# Reading the interface of a minibinder against an ABC transporter ATP-binding protein

The target, an ABC transporter ATP-binding protein from Streptosporangiales: MTLEIGGLTVRFGGVTALSEVDLTVRPGELVGLIGPNGAGKTTLFDCLTRRVEPAAGRMRFEGAGLEGTAPHEVAGRGIARTFQQLGLFPGLSVRENVMVGAHRHGRSGFGAAAIRPGRVRREERAIRRIADEALDRVGLLPLADHPAAHLPHGILKRVEIARALAVRPRLLLLDEPVSGLGHDEIADLARLVRDMHFTSDIMIIVVEHHMEFVMNLCERIVCLDSGRKIADGASGHVRRDPRVIDAYLGVVPWASPAGRP

The starting design, a 76-residue minibinder: MSRAEKMIEYAEELFEQGLSARDALFKALKKFGLTLDELDEASDAFMELAFMGGEAGERMKEYLSIAEFYVLNYFN

Modelled complex:
Amino acid sequence: MTLEIGGLTVRFGGVTALSEVDLTVRPGELVGLIGPNGAGKTTLFDCLTRRVEPAAGRMRFEGAGLEGTAPHEVAGRGIARTFQQLGLFPGLSVRENVMVGAHRHGRSGFGAAAIRPGRVRREERAIRRIADEALDRVGLLPLADHPAAHLPHGILKRVEIARALAVRPRLLLLDEPVSGLGHDEIADLARLVRDMHFTSDIMIIVVEHHMEFVMNLCERIVCLDSGRKIADGASGHVRRDPRVIDAYLGVVPWASPAGRP
Amino acid sequence: MSRAEKMIEYAEELFEQGLSARDALFKALKKFGLTLDELDEASDAFMELAFMGGEAGERMKEYLSIAEFYVLNYFN
Repeated sequence: MTLEIGGLTVRFGGVTALSEVDLTVRPGELVGLIGPNGAGKTTLFDCLTRRVEPAAGRMRFEGAGLEGTAPHEVAGRGIARTFQQLGLFPGLSVRENVMVGAHRHGRSGFGAAAIRPGRVRREERAIRRIADEALDRVGLLPLADHPAAHLPHGILKRVEIARALAVRPRLLLLDEPVSGLGHDEIADLARLVRDMHFTSDIMIIVVEHHMEFVMNLCERIVCLDSGRKIADGASGHVRRDPRVIDAYLGVVPWASPAGRP
Repeated sequence: MSRAEKMIEYAEELFEQGLSARDALFKALKKFGLTLDELDEASDAFMELAFMGGEAGERMKEYLSIAEFYVLNYFN
């Protein structure tokens, strides 16, 4: 029921992208993953989704190792990730885009539809119901039949989250979910993530560069720097940790503005 | 141009001279001494510029993180 990462090490040629990273995430935790550019945040998500093979270390999820899990099997293990670079299908409806995530719950192929039409219809109804539930969770069910083309960017971000939720994950990886959003859209997204956190046992890890968003949203913050975990704890403690301050601001202390004049 | 915009231009000049994004932005913040409102304006600009993508967009994400972390630690 936990995510357990021990000694996770990743190398790309002469570059060590992760070095002996340890991390445990428990059911229902909402964890912010921060760090400077090149700290290893994306590499960690790529390992968890099996897009990258670690050089050393272990990853266990719900008591079973992730080693040997193919990338296309990750959703079946209960892990979903929003993608920075994979967009929606603009020619499909909102519902149809979300059904792509829900499709892992169906097993019927092309030939099964010809031979067992009743089973295929039941699977389609189940996939559609899962997609509609995911859309309802993100407040988009009224738009389910709308084409994905030409929707505002903030709406498309919610559709991407709904597609990930349609996997019915127990671990949700949110990769820069507020990128390209304005202030009101960021606030709405924070409310959405908070509601998911409080209404389910889903484990959520959020990667962000928007410090105000992630620090206010997530009570637990994990900070990577140069492939190593340098802090893991309450957001108030992590933001004051000298190692975290050094990673973001450098070794020369900035003098506090002299309080109020 | 606003003081926030001038600060951003100065950081970019320093980056082009060879400073890291961190060092460039830190020096620019020190030079300009922006108010909280001006730092909020700079953060908004970083978010807009980051959306455009590329190496410059990734640098703007880094500037955003630094500026907001700076605010969290020195103004709160």

Binder helix 4 runs from the target's Asn37, past its His209 and His210, to a largely hydrophobic patch around Met211, Ile245, Tyr248 and Leu249. Helix 3 lies near target Gly180 and His183, and helix 2 near target Asp246 to Trp254. All structures and outcomes here are computed predictions, not laboratory measurements.

Each mutant is built on the running best, initially the starting design. Replacements always refer to binder positions.

## Along helix 4

Glu68 hydrogen-bonds to target His210 and the backbone of Met211 and Glu212, while Phe75 makes no steady contact. Does the E68K/F75V mutant lose affinity for the target?

Yes, predicted affinity drops sharply, and no reliable bound arrangement emerges. Lysine cannot accept hydrogen bonds as glutamate does, which may explain the loss, though the two replacements are not tested separately.

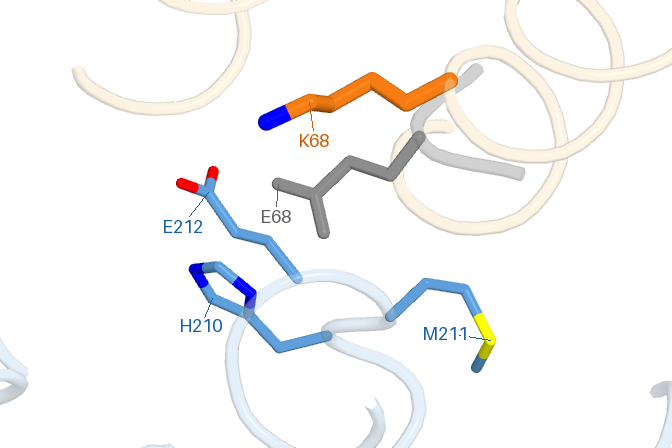
E68K is overlaid on the earlier pose, with the old side chain gray, the new one orange, and target His210, Met211 and Glu212 blue. In every panel, a dashed line is a polar contact in that particular model; the discussion ignores those that don't recur across predictions.

Lys61 forms a salt bridge with target Glu176 and touches His209, and binder Glu62 rests against target Asn37. Does K61N/E62S retain, exceed or fall short of the binding of the running best?

It falls short in the prediction. Asn61 keeps only the His209 contact, and Ser62 just grazes Asn37. Elsewhere, Phe69 and Tyr74 lose touch with target Ile245 and Trp254, respectively. The missing salt bridge is a plausible cause, but the shorter side chain at 62 may contribute.

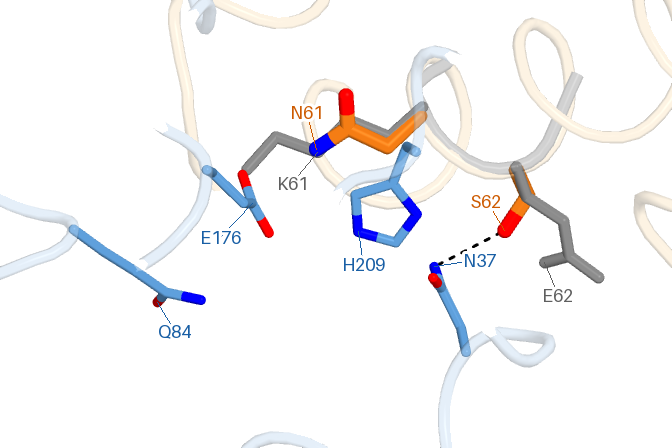
K61N/E62S is shown with target Asn37, Glu176 and His209.

Ser65 hydrogen-bonds to the backbone of target His209 and sits against Tyr248, while binder Asn76 only brushes target Arg239. Which binds more tightly, S65Q/N76W or the running best?

The running best does, by a wide predicted margin. The mutant cannot be placed on the target with confidence. Glutamine may be too long for the space serine occupies, although the tryptophan could also interfere.

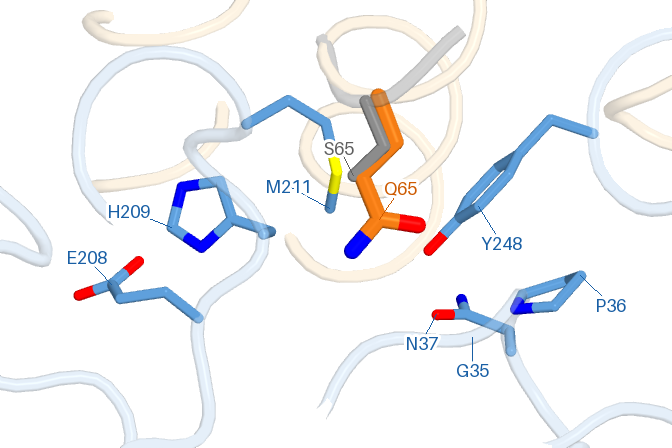
S65Q is shown among target Pro36, Asn37, His209, Met211 and Tyr248.

Phe69 nestles among target Met211, Arg239, Val244, Ile245, Tyr248 and Leu249. On helix 3, Asp40 scarcely reaches target His183. True or false: D40S/F69H binds less tightly than the running best?

True; it is predicted to bind far less tightly, with no dependable complex. Histidine is smaller and more polar than phenylalanine and probably suits this greasy patch poorly, but its effect cannot be separated from that of D40S.

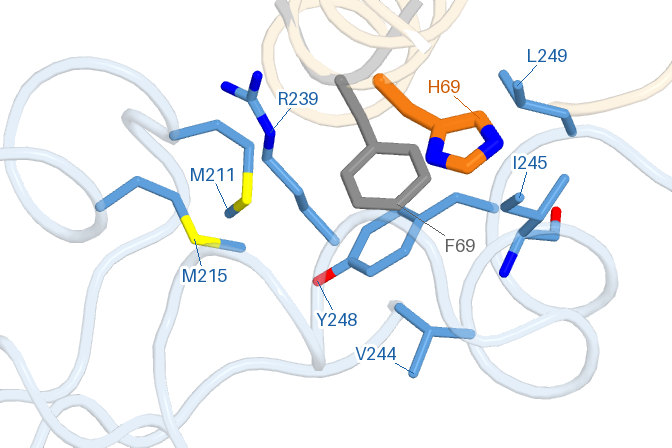
F69H is overlaid on the earlier pose beside target Met211, Ile245, Tyr248 and Leu249.

## Where helix 2 meets the target

Arg22 hydrogen-bonds to the backbone of target Asp246 and lies along Leu249 and Gly250. Binder Tyr74 touches target Trp254. Following R22S/Y74L, how does the binder compare with the running best?

Its modelled binding is much worse, and its position on the target is uncertain. Serine probably cannot span the distance to Asp246, though losing the tyrosine ring may matter too.

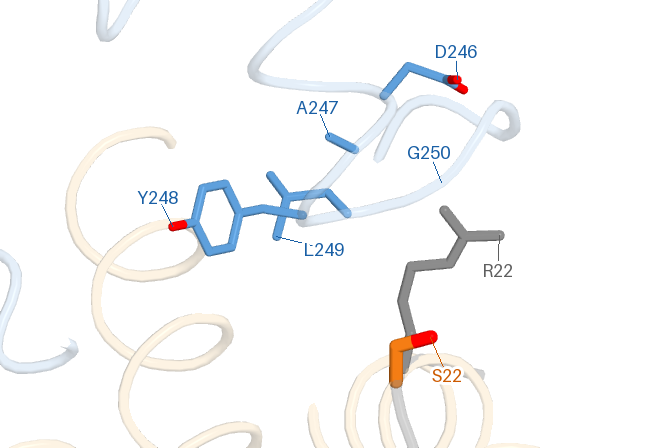
R22S is overlaid on the earlier pose beside target Asp246, Leu249 and Gly250.

R22L changes only that arginine, the partner of target Asp246, Leu249 and Gly250. Does this mutant lose affinity?

Yes, the predicted loss is large, and again no convincing complex forms. Leucine offers hydrophobic bulk but no side-chain hydrogen bond. Taken with the serine mutant, this suggests that position 22 needs both reach and a hydrogen-bond donor.

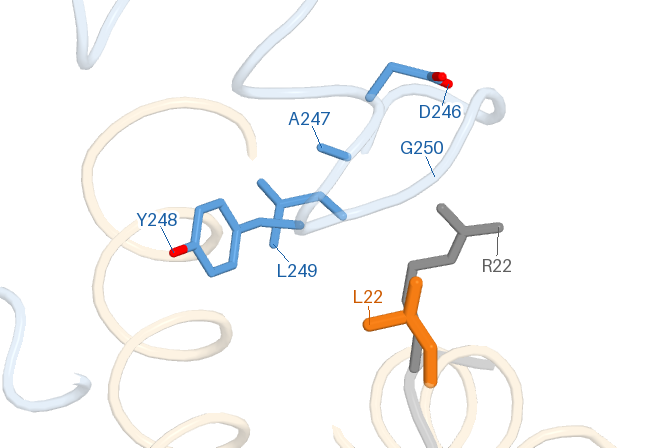
R22L is overlaid on the earlier pose beside target Asp246 through Gly250.

## Helices 3 and 4 beside the target's loops

While bonding to target His210 and the backbone of Met211 and Glu212, binder Glu68 sits near the negative side chain of that same Glu212. Does E68Q retain, exceed or fall short of the binding of the running best?

It far exceeds it in the prediction, and E68Q is carried forward. Gln68 keeps the hydrogen bonds and now also rests against Glu212. Binder Ser65 gains contact with target Met211 but loses its bond to the His209 backbone, and binder Tyr74 leaves target Trp254. The likely benefit is that a neutral amide removes charge repulsion while still accepting hydrogen bonds, which lysine cannot do.

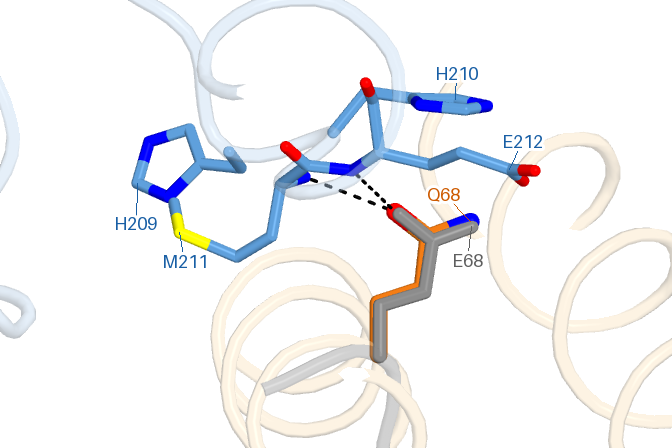
E68Q is shown with target His209, His210, Met211 and Glu212.

Met47, on helix 3, leans on target His210. Which binds more tightly, M47Y or the running best?

The running best is expected to. Yet Tyr47 hydrogen-bonds to the backbone of target Val178, Gly180 and Leu181, and touches Leu181, Ile186 and His210. Other contacts shift both ways, with binder Asp44 no longer packed against target His183. Fitting the rigid ring and burying its hydroxyl may cost more than the new bonds return.

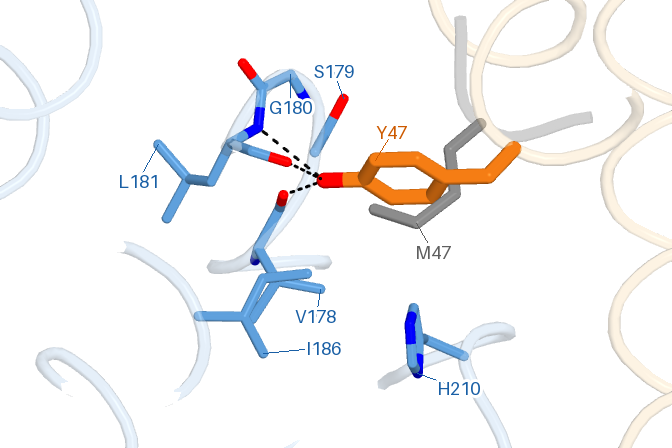
M47Y is shown with target Val178, Gly180, Leu181, Ile186 and His210.

Glu58 uses its backbone to hydrogen-bond to target Asn37. True or false: E58A binds less tightly than the running best?

True; computed binding is much weaker. Ala58 keeps the backbone bond, while binder Met47 gains contact with target Ser179 and binder Ser65 regains its bond to the target's His209 backbone. These contacts do not explain the loss.

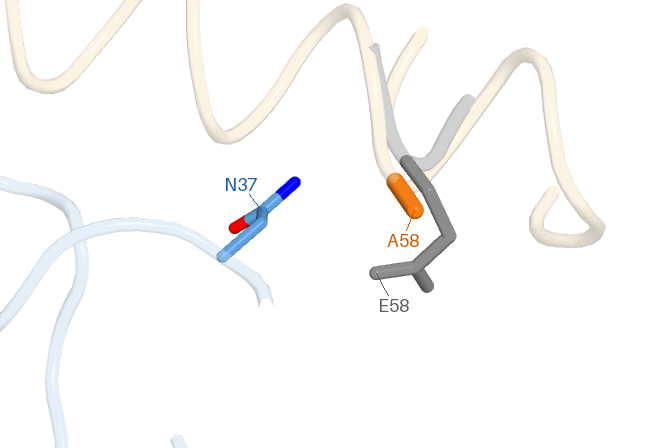
E58A is shown beside target Asn37.

## Around the hydrophobic patch

Phe69 fills the patch around target Ile245, Tyr248 and Leu249, and binder Leu72 touches target Met211 and Met215. Following F69W/L72I, how does the binder compare with the running best?

It is predicted to bind far worse, without a well-defined complex. Both replacements remain hydrophobic, so shape is the likelier problem: tryptophan may be too large, or beta-branched isoleucine may fit awkwardly.

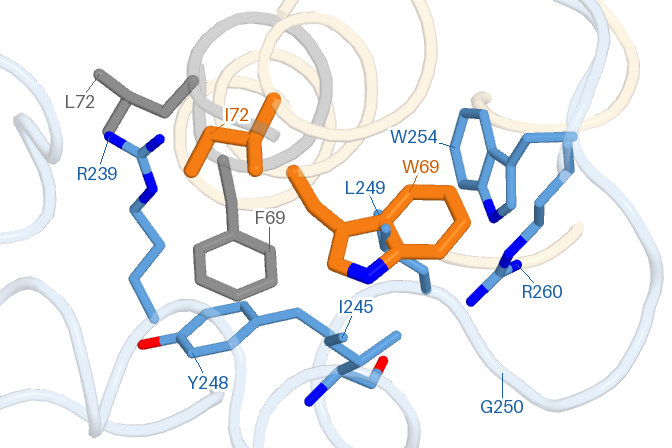
F69W/L72I is overlaid on the earlier pose near target Arg239, Ile245, Tyr248 and Leu249.

Phe51 lies against target His153 and Gly180, and binder Asn73 hydrogen-bonds to the backbone of target Arg239. Does F51E/N73V lose affinity?

No, it gains predicted affinity and becomes the running best. Val73 trades the hydrogen bond for contact with target Ile245 and Leu249, Glu51 stays against target Gly180, and binder Leu72 loses touch with target Met211. Valine plausibly extends the hydrophobic interface, but either replacement could be responsible.

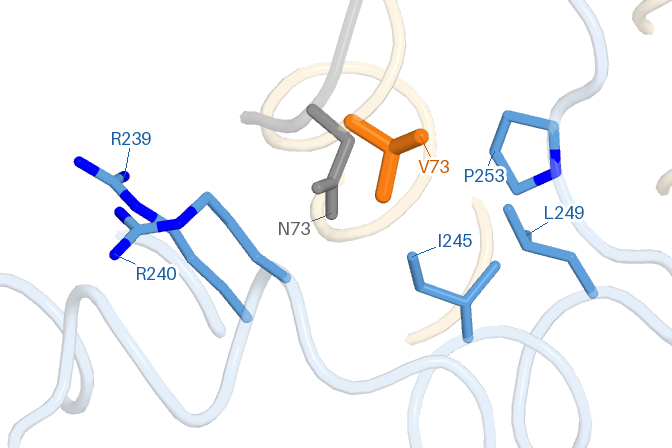
N73V is shown with target Arg239, Ile245 and Leu249.

Glu62 touches target Asn37, while binder Phe69 spans the target's patch from Met211 and Met215 to Tyr248 and Leu249. Does E62D/F69M retain, exceed or fall short of the binding of the running best?

It retains about the same predicted binding and is not carried forward. Met69 reaches only Tyr248 and Leu249, while Asp62 adds a hydrogen bond to the Asn37 backbone. The changes may offset each other, or flexible, nonpolar methionine may simply be an adequate substitute.

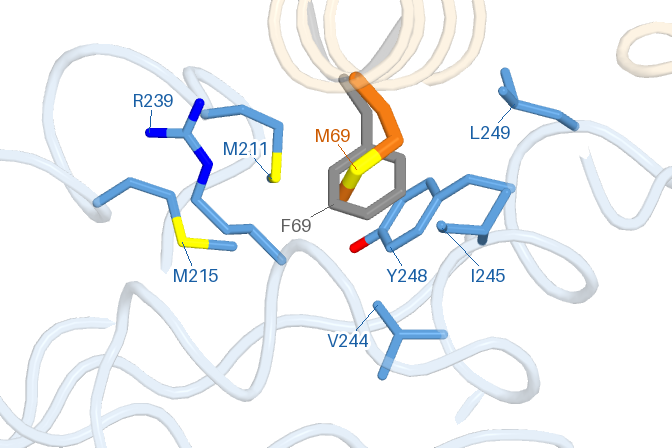
F69M is shown with target Met211, Met215, Ile245, Tyr248 and Leu249.

Phe26 now rests on target Leu249, and binder Leu72 on target Met215 and Arg239. Which binds more tightly, F26M/L72M or the running best?

The mutant does, according to the prediction, and both replacements are kept. Met26 preserves the Leu249 contact, and Met72 lies across target Met211, Glu212 and Met215. Binder Gln68 picks up packing against target Glu212, while binder Leu64 loses target His209. An unbranched chain at 72 may follow this surface better, though F26M could share the credit.

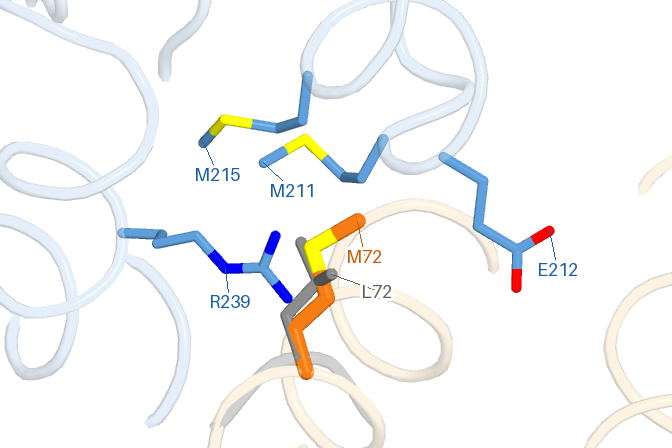
L72M is shown with target Met211, Glu212, Met215 and Arg239.

## The target's histidine pair and the periphery

Ser65 hydrogen-bonds to target His209 and touches Met211 and Tyr248. Binder Gln68 bonds to target His210 and the backbone of Met211 and Glu212. True or false: S65L/Q68S binds less tightly than the running best?

True, and the predicted drop is large. Leu65 touches target Pro36, His209 and Tyr248, and Ser68 only target Met211. Binder Met47 also loses target Ile186 and His210. Neither new residue hydrogen-bonds to the target, a likely cause: leucine has no polar group, and serine at 68 seems too short.

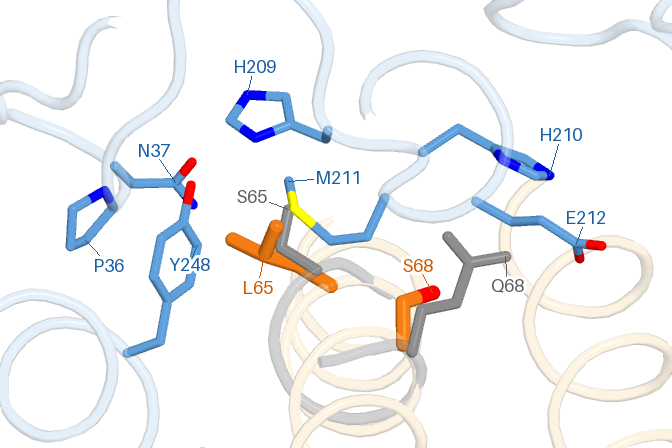
S65L/Q68S is shown with target Pro36, His209, His210, Met211 and Tyr248.

In the running best, Glu62 hydrogen-bonds to target Asn37, as Ser65 does to target His209. Following E62N/S65N, how does the binder compare?

Its computed binding is much worse, and no trustworthy placement is found. Asparagine is polar but bulkier than serine, so polarity alone may not suffice at 65. The lost length and charge at 62 could also count.

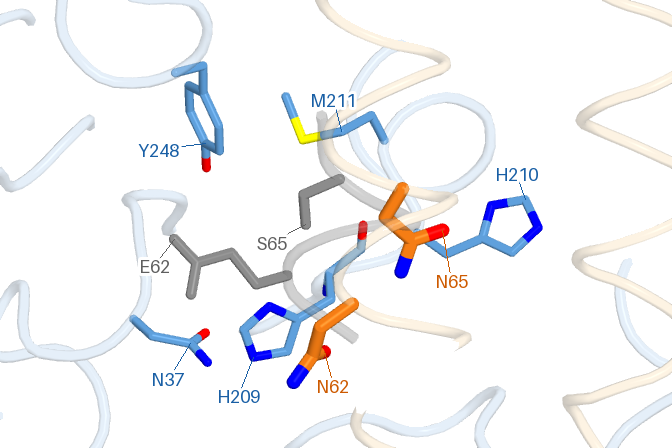
E62N/S65N is overlaid on the earlier pose beside target Asn37, His209, Met211 and Tyr248.

Ser65 sits between target His209, Met211 and Tyr248, and binder Val73 covers target Ile245 and Leu249. Does S65I/V73W lose affinity?

Yes, predicted affinity falls steeply, leaving the bound arrangement unresolved. Both replacements add bulk, and isoleucine lacks serine's hydroxyl, so crowding or lost hydrogen bonds could be responsible.

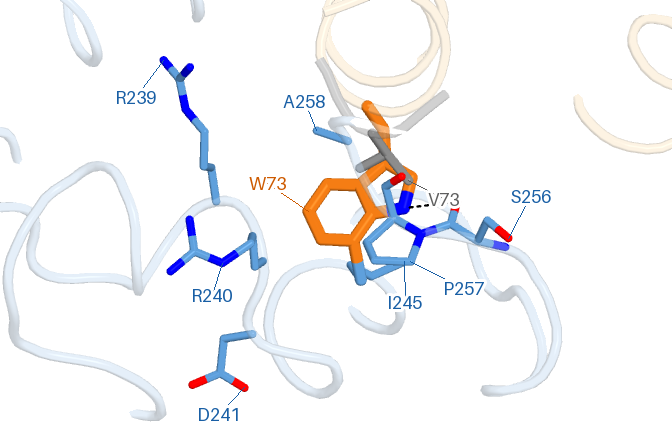
V73W is shown near target Arg239, Arg240, Ile245 and Pro257.

Leu64 lies against target His210. Does L64K retain, exceed or fall short of the binding of the running best?

It is predicted to fall far short. Lys64 still touches His210, but binder Arg22 loses its bond to target Asp246, and binder Met47 loses target Ile186. A charge in this probably sheltered spot may be costly and shift the binder, although the local contact reveals little.

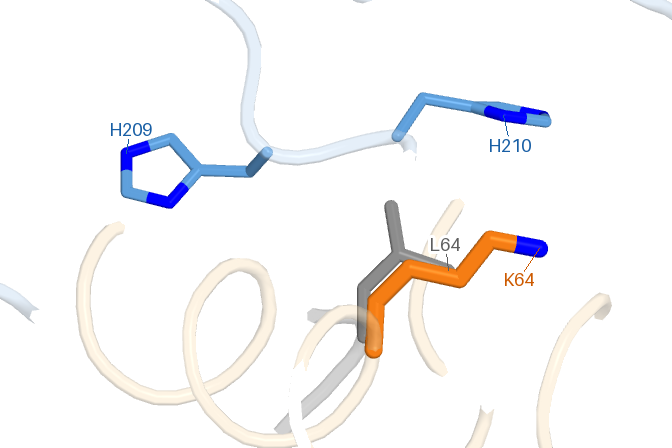
L64K is shown beside target His209 and His210.

Ser20 lies in a binder loop with no lasting target contact. Which binds more tightly, S20E or the running best?

Neither; their predicted binding looks equivalent, and the running best stays. Glu20 also makes no steady contact, which probably explains why the added charge matters little.

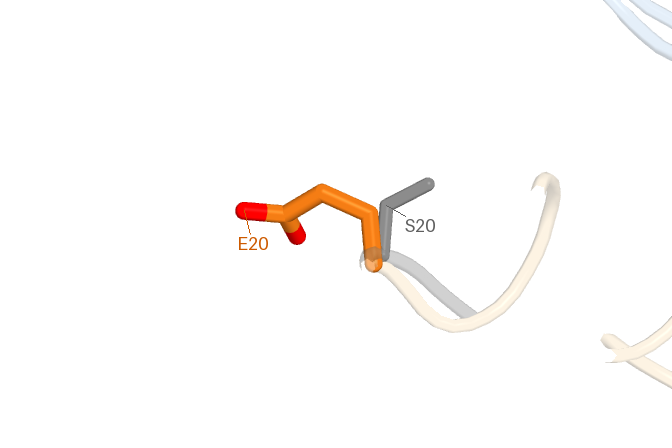
S20E is shown with no target residue near enough to draw.

## The interface as a whole

The best design overall carries F26M/F51E/E68Q/L72M/N73V. It has a confidently modelled interface and is predicted to bind far better than the start.

Its sequence: MSRAEKMIEYAEELFEQGLSARDALMKALKKFGLTLDELDEASDAFMELAEMGGEAGERMKEYLSIAQFYVMVYFN

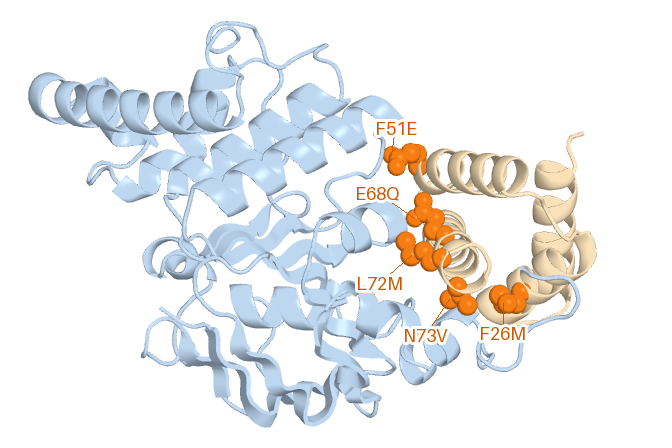
The final complex shows the target in pale blue and the binder in pale orange, with side chains that differ from the start as orange spheres.

The predictions favor a helix 4 that combines closely fitted polar groups with hydrophobic packing. The clearest preference is glutamine at 68, which bonds to target His210 and the adjoining backbone without repelling Glu212. Small, polar serine appears to suit 65, though every alternative came with a second replacement. Leucine at 64, phenylalanine or perhaps methionine at 69, methionine at 72 and valine at 73 provide the nonpolar surface.

Around this core, the predictions favor binder Arg22 reaching the target's Asp246 backbone, flexible methionine at 47, and probably binder Lys61 paired with target Glu176. They also favor keeping binder Glu58, for reasons its contacts leave unclear.

They argue against leucine at 22, tyrosine at 47, alanine at 58 and lysine at 64. With less certainty, because the replacements were paired, they also discourage larger side chains at 65, lysine or serine at 68, histidine or tryptophan at 69, and tryptophan at 73.